Client: The target is the flagellar brake protein YcgR from Thauera aminoaromatica, and the site is a patch of strands and loops facing a nanobody.

Target: MAELSTPSPASPAPLDGGRGDELEKFTLRGARQILQLLQDLITHRGLITAHTGGGHSFMTAVLKVDEERGRVVLDPSPDPQANRRALAAPRLTCVTQLDGIRIQFPLVGLGEGQDKGRPALFAPLPAEMLRLQRREFYRLQVPLAHELSCLLKAEDLARKPVEVSARVIDIGAGGVAVVVPTGAAEFVIGGTLPACRLALPDGEPIELDLEVRNLNRQTQRNGTEQLRVGLRFAALPRAADTRIQRYIFKTERALNAKARGGL

Starting nanobody: QVQLVESGGGMVQPGGSLRLSCAASGFTFSTYAMSWVRRAPGKGPEWVSTISPLGGSTSYADSVKGRFTISRDNAKNTLYLQMNSLKPEDTALYYCARDLSYWDSGTFDIWGQGTQVTVSS

A model of the two together, with the target as the first chain:
Amino acid sequence: MAELSTPSPASPAPLDGGRGDELEKFTLRGARQILQLLQDLITHRGLITAHTGGGHSFMTAVLKVDEERGRVVLDPSPDPQANRRALAAPRLTCVTQLDGIRIQFPLVGLGEGQDKGRPALFAPLPAEMLRLQRREFYRLQVPLAHELSCLLKAEDLARKPVEVSARVIDIGAGGVAVVVPTGAAEFVIGGTLPACRLALPDGEPIELDLEVRNLNRQTQRNGTEQLRVGLRFAALPRAADTRIQRYIFKTERALNAKARGGL
Amino acid sequence: QVQLVESGGGMVQPGGSLRLSCAASGFTFSTYAMSWVRRAPGKGPEWVSTISPLGGSTSYADSVKGRFTISRDNAKNTLYLQMNSLKPEDTALYYCARDLSYWDSGTFDIWGQGTQVTVSS
């Protein structure tokens, strides 16, 4: 049994689809860039989580690029059911990490066959690959003791302005997730909440525009319903971005120090 | 310290079976293809079988197809060779090898010390 290793993060779940415009600046579309990144994965023997839909995934690796035929060669799963799901899926969403950089890319048209007499899976080269620095995908889980809040300037059901003080539960470079009581305001996916105020521990609250990206209802143990609202920063000033990154870094460092000291 | 250690060899009569094991340490086992290679007395090395890093692809020399089965348990960092219907010509020192041939054609960069298999009447 492996005994003493710091757990490496498993490849994270795919980034939420439907926000392609905010991820576009991290998207590689040039054939040479894509080939080079795939070759880097091969050279470093990166393990890939391939998501087939329905919550299913399997581990794979890009073994080589067949440039002549314009395709990647993948290691099949030893589980035949995983291979069948992969071959039936309209696309795979592949997620991996290389030296702390998150890499995500779609594969369509997956097929099976042989590579020099060895069973393998094949797919055309991806048309795009996301390449993200840690800061560009990382979400800090905000400690309860920090009581981080965001004042949301929203509307009620009658379309009247309402201000809702929402607790921030996670924060990253691109946005926050908050919780509010169900019914506190009407939220619409794609809607914009102008001039909200994010309260960080240091300094004045940050004024920023937020866009609603997802909504999830939750029932607490006492039966109370609340709404988890995922919010994207629409136009984040550089000074605000710096303060947010500083908060994330400082908090993460403090949490890591507690983990070491408590052991 | 990269290390491969084979075990499970022994003496067996023709038609018998043996299961070889190879314990790997000092590297990320699941990211490498692995092979069995054998060396009969007075002969050079002969490739026997290869398994892909995650275990979904296997291949065999013609002389062992249908009789030998390569497998791996990545949670235990262990490579296996199940050998059935053994013949006197299978007598050899069997090596576990880390196989780079997916990346470098025909290259084995790390070897174990081998385990002896002797098939005789």
């Amino acid at each position: 049994m492996a005994e003493l290793s710091t757990p490496s993060p498993a490849s994270p779940a795919p980034l939420d689809g439907g926000r392609g415009d905010e991820l576009e600046k991290f998207t590689l579309r040039g054939a040479r860039q894509i080939l080079q990144l795939l070759q880097d994965l091969i050279t470093h023997r990166g393990l890939i989580t391939a998501h087939t839909g329905g919550g299913h995934s399997f581990m794979t690796a890009v073994l080589k690029v067949d440039e002549e035929r314009g395709r990647v060669v993948l290691d099949p799963s030893p589980d035949p059911q995983a291979n069948r799901r992969a071959l039936a899926a309209p696309r795979l969403t592949c997620v991996t990490q290389l030296d702390g950089i998150r890499i995500q890319f779609p594969l369509v048209g997956l097929g099976e066959g042989q590579d020099k007499g060895r069973p393998a899976l094949f797919a055309p080269l991806p048309a795009e690959m996301l390449r993200l620095q840690r800061r560009e995908f990382y979400r800090l889980q905000v400690p309860l003791a920090h009581e981080l809040s965001c004042l949301l300037k929203a509307e009620d059901l009658a379309r009247k302005p309402v201000e809702v003080s929402a607790r921030v539960i996670d924060i990253g470079a691109g946005g926050v997730a908050v919780v509010v009581p169900t019914g506190a305001a009407e939220f619409v996916i794609g809607g914009t909440l102008p001039a909200c105020r994010l309260a960080l521990p240091d300094g004045e609250p940050i004024e920023l525009d937020l866009e609603v990206r997802n909504l999830n209802r939750q029932t607490q143990r006492n039966g109370t319903e609340q709404l988890r609202v995922g919010l994207r920063f629409a136009a984040l000033p550089r000074a605000a971005d710096t303060r947010i990154q500083r908060y994330i870094f400082k908090t993460e460092r403090a949490l890591n120090a507690k983990a070491r000291g408590g052991l | 310290q990269v290390q491969l250690v084979e075990s499970g060899g022994g003496m067996v009569q023709p038609g018998g079976s043996l299961r070889l094991s190879c314990a790997a340490s000092g590297f990320t086992f699941s990211t490498y293809a692995m092979s069995w290679v054998r060396r009969a007395p007075g002969k050079g090395p002969e490739w026997v079988s290869t398994i892909s890093p995650l275990g979904g692809s296997t291949s065999y020399a013609d002389s062992v197809k249908g009789r030998f089965t390569i497998s791996r348990d990545n949670a235990k960092n262990t490579l296996y060779l199940q050998m059935n219907s053994l013949k006197p010509e299978d007598t050899a020192l069997y090596y576990c090898a880390r196989d780079l041939s997916y990346w470098d054609s025909g290259t084995f960069d790390i070897w174990g010390q081998g385990t002896q298999v002797t098939v005789s009447s």

Consultant: Numbering is sequential along each chain, with no antibody scheme. All structures and shifts in binding here are computed, not measured.

Client: What do the nanobody changes A33G and S101D do?

Consultant: A33 in CDR1 has no stable contact, while S101 in CDR3 hydrogen-bonds to target R118. The mutant is predicted to bind worse. Neither new residue holds the target, and the nanobody shifts, its W103 leaving target R45 for K64 and V73. The lost bond or a looser CDR1 may contribute.

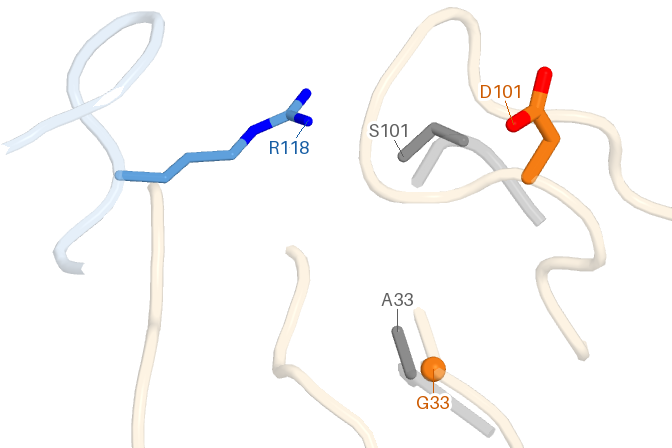
A33G and S101D with target R118, showing old side chains in gray, new in orange and target residues in blue. In every panel, a dashed line is a polar contact in that particular model; only those that persist from model to model count as bonds in the text.

Client: And S57Y with S101D?

Consultant: S57 in CDR2 rests against target P76 and P119, bonding to the latter's backbone. The pair is predicted to be strongly deleterious, so the start remains our template, the best design so far. No reliable pose emerges; tyrosine may be too large to replace serine's bond.

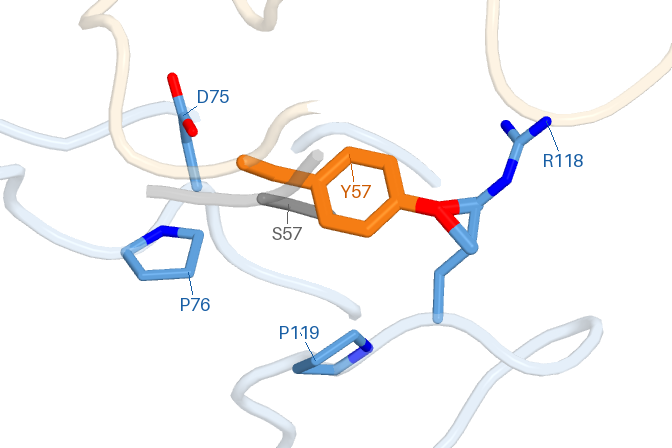
S57Y with target D75, P76, R118 and P119.

Client: What about A33W with S101D?

Consultant: This enlarges the noncontacting alanine, and the modelled interaction gets much weaker. The pose is uncertain, but tryptophan could crowd the neighbouring loops.

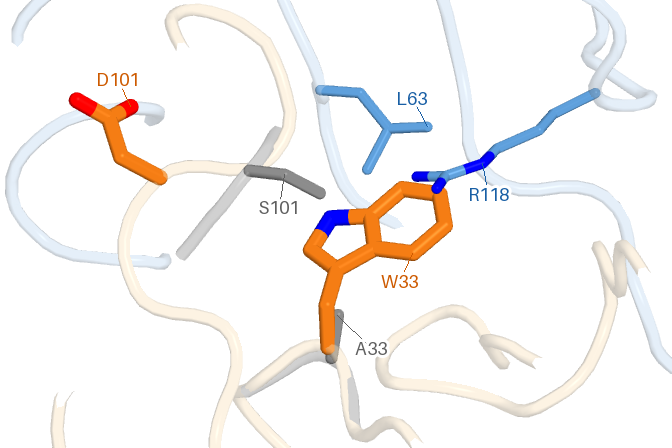
A33W and S101D with target L63 and R118, the old binder overlaid on the new pose.

Client: And A33I with S101D?

Consultant: Replacing that alanine with a branched side chain is also expected to reduce affinity sharply, leaving no dependable pose. Alanine may fit best, although every substitution here comes with S101D.

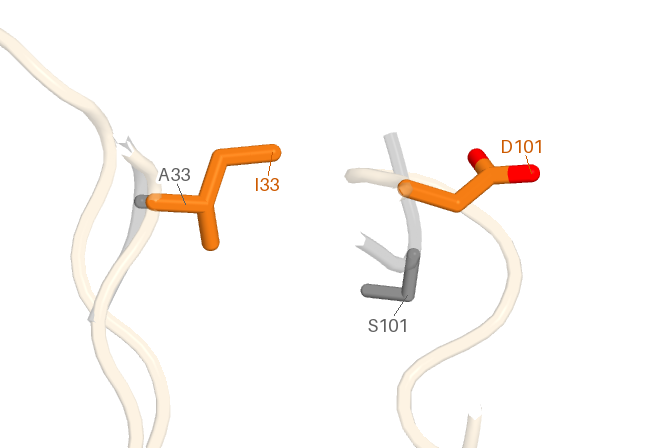
A33I and S101D, the old binder overlaid on the new pose.

Client: How does Y102L fare alone?

Consultant: Y102 in CDR3 lies against target L63 and R118. The mutant is predicted to bind far worse and cannot be placed reliably. This template seems to depend on the broad aromatic side chain.

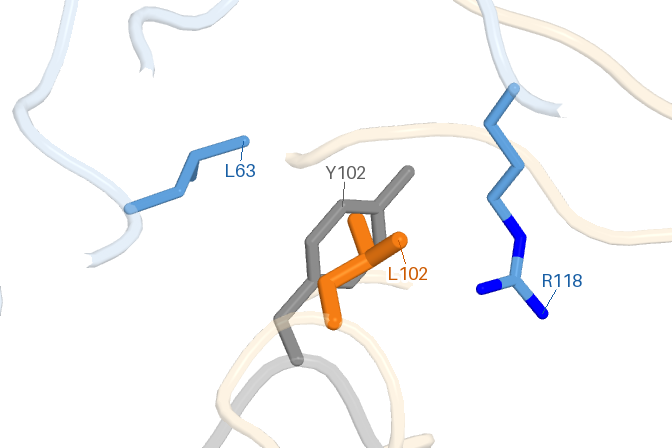
Y102L with target L63 and R118.

Client: What about S59D with S101D?

Consultant: S59 in CDR2 only grazes target R118, the bonding partner of nanobody S101. The pair is predicted to be slightly beneficial and becomes the template. D59 forms a salt bridge with R118, a plausible source of the gain, since D101 makes no lasting contact. The backbones of nanobody L100 and Y102 also gain bonds to target R45 and R118, respectively.

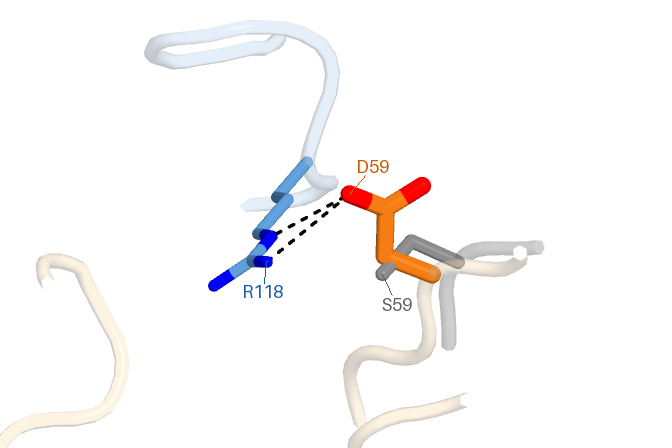
S59D with target R118.

Client: From there, what do D59S and D101H do?

Consultant: They replace the aspartate paired with target R118 and the noncontacting one. The modelled interaction gets weaker. S59 hydrogen-bonds to R118 and H101 finds no steady partner, suggesting that the charge pairing is missed.

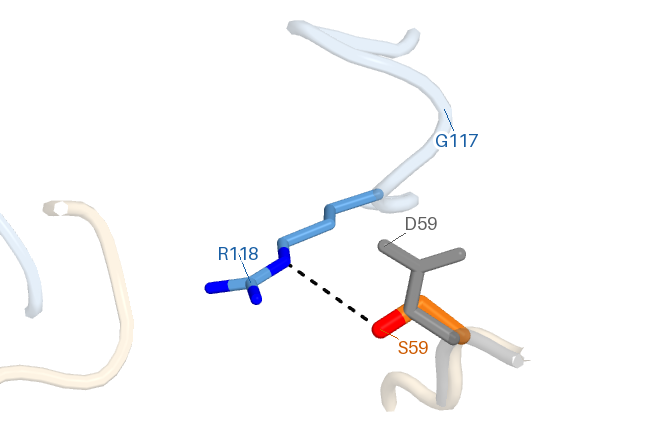
D59S with target G117 and R118.

Client: And T31Y, Y32E, G55Y and W103V together?

Consultant: In CDR1, T31 touches target R45 and L47, and Y32 touches R45. G55 in CDR2 skims target D75 and P78, while W103 in CDR3 spans target L63, K64, V73, D115, R118 and A120. The mutant is predicted to bind far worse, with no trustworthy pose. Losing tryptophan's wide surface is a likely cause, but any of the four could matter.

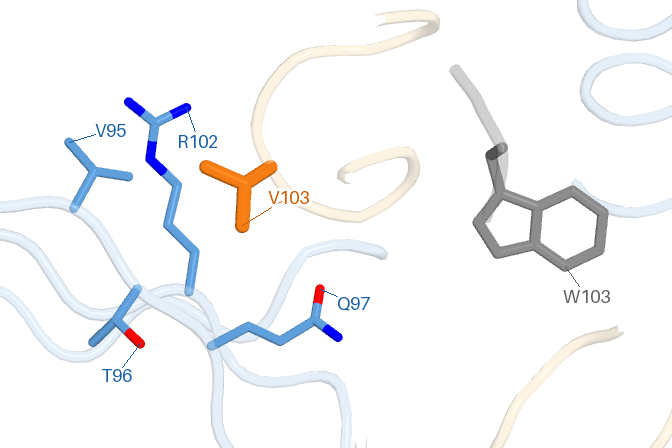
W103V with target V95, T96, Q97 and R102, the old binder overlaid on the new pose.

Client: What about T50Y, S52A and T107R?

Consultant: In CDR2, T50 brushes target R118 and S52 hydrogen-bonds to target D75; T107 in CDR3 has no stable contact. The combination is expected to reduce affinity greatly. The pose is unresolved, but alanine lacks the hydroxyl that suits D75's carboxylate, making S52A a suspect.

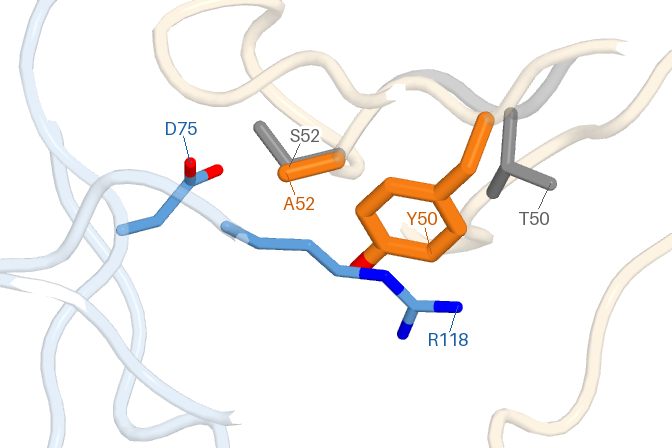
S52A and T50Y with target D75 and R118.

Client: And T50F, D59S and T107R?

Consultant: Here T50's light contact and D59's salt bridge, both with target R118, are in play. The mutant is predicted to be about neutral, so the template stays. F50 lies against R118, S59 hydrogen-bonds to it, and nanobody R107 has no steady partner. An aromatic ring beside the target arginine may offset the lost salt bridge.

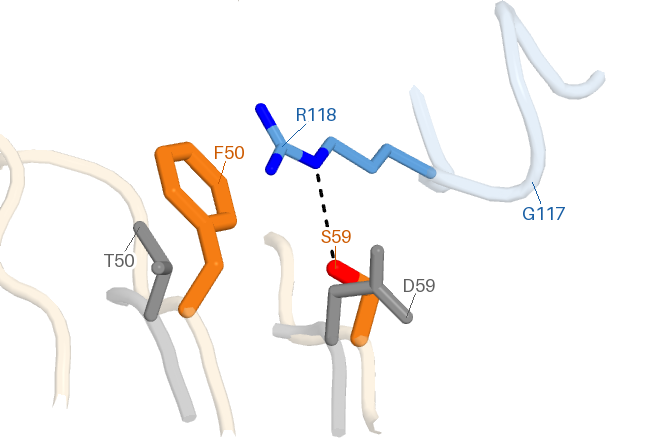
D59S and T50F with target G117 and R118.

Client: How about T28D, T50Y, Y102L and T107R?

Consultant: T28 in CDR1 and T107 lack stable contacts. T50 grazes target R118, while Y102 leans on it and bonds to it through the backbone. The set is expected to enhance affinity and becomes the template.

Y50 now lies against R118, and L102 meets target I42 and L63, a hydrophobic patch suited to leucine. Nanobody G56 gains a hydrogen bond to target D75, and W103 gains bonds to target D115 and R118. D28 and R107 hold no contact. Y102L alone is predicted to be strongly deleterious in the starting design, so perhaps covering R118 with Y50 and D59 frees position 102, though no single change can take the credit.

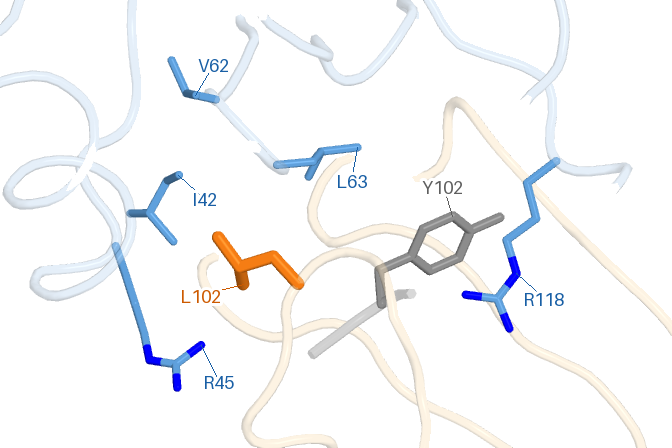
Y102L with target I42, R45, V62, L63 and R118.

Client: What do S30R and R107K do?

Consultant: S30 in CDR1 just reaches target L47, and R107 has no steady partner. This mutant is predicted to bind better, and both changes join the template. R30 rests on L47, probably through its long aliphatic stem, while K107 makes no stable contact. A close approach between nanobody D104 and target D115 also disappears, possibly easing repulsion.

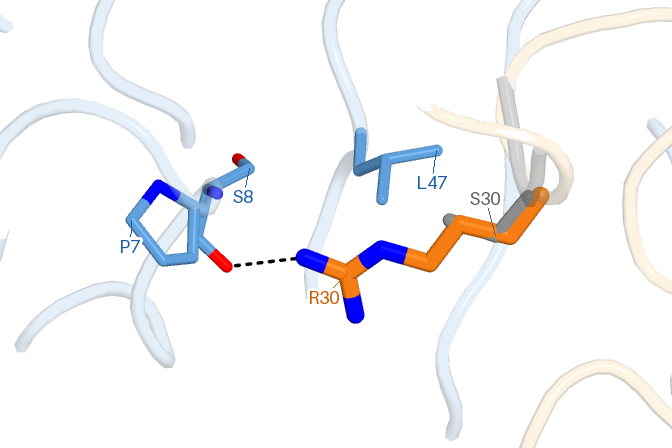
S30R with target P7, S8 and L47.

Client: And G56H, D59E and L100Q?

Consultant: The backbones of G56 and L100 bond to target D75 and R45, respectively, and D59 pairs with target R118. The modelled interaction gets far weaker, and no credible pose remains. Histidine may distort CDR2, or the longer glutamate may misplace the charge, but their effects cannot be separated from L100Q.

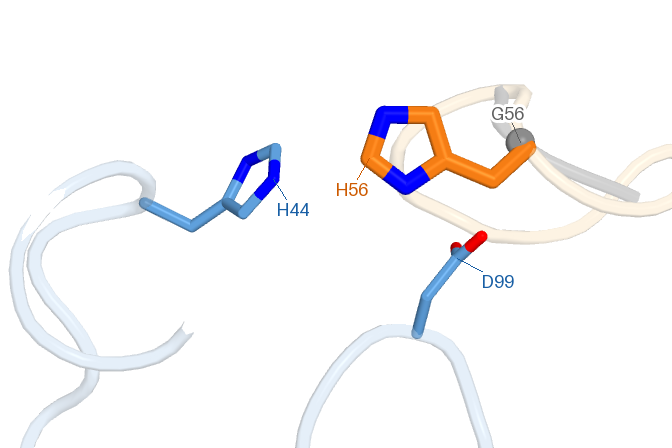
G56H with target H44 and D99, the old binder overlaid on the new pose.

Client: What about S105Y?

Consultant: S105 in CDR3 hydrogen-bonds to target R118. The change is predicted to be deleterious. Tyrosine touches R118 without that bond, and the nanobody framework picks up contacts with target M1 and L4. A small hydroxyl side chain apparently serves better here than extra bulk.

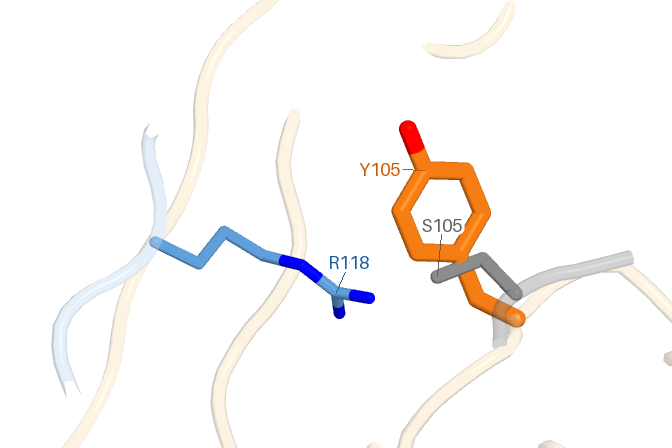
S105Y with target R118.

Client: Which design is best overall?

Consultant: The one carrying T28D, S30R, T50Y, S59D, S101D, Y102L and T107K. It is predicted to bind far better than the start, with a confidently modelled interface.

Final nanobody: QVQLVESGGGMVQPGGSLRLSCAASGFDFRTYAMSWVRRAPGKGPEWVSYISPLGGSTDYADSVKGRFTISRDNAKNTLYLQMNSLKPEDTALYYCARDLDLWDSGKFDIWGQGTQVTVSS

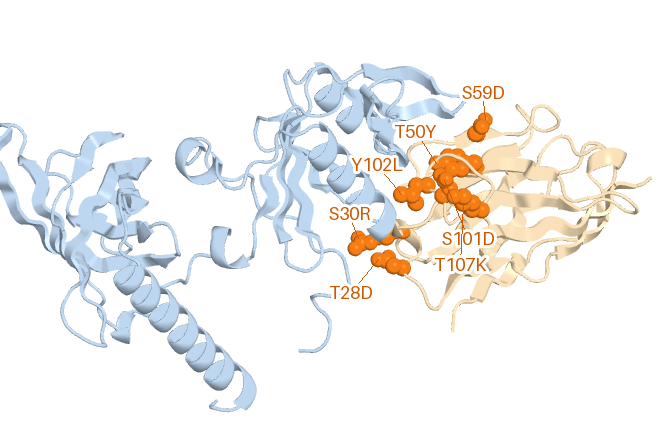
The final complex, with the target pale blue, the nanobody pale orange and side chains differing from the start as orange spheres.

Client: So what does this target want from a binder?

Consultant: The predictions favor surrounding target R118 with an aspartate at nanobody position 59, an aromatic ring at 50 and a serine at 105. In CDR3, they favor the broad W103 across target L63, K64 and V73, the acidic D104 paired with K64, and a hydrophobic residue at 102 against L63. CDR2 keeps small residues for hydrogen bonds, S52 and G56 to target D75 and S57 to target P119, while its L54 covers target L47, M59 and T60. In CDR1, R30, T31 and Y32 supply packing around target R45 and L47.

They disfavor tyrosine at 105, and leucine at 102 without supporting changes. With less certainty, because those changes come in groups, they also argue against replacing A33, removing the S52 hydroxyl, enlarging G55, G56 or S57, or shrinking W103.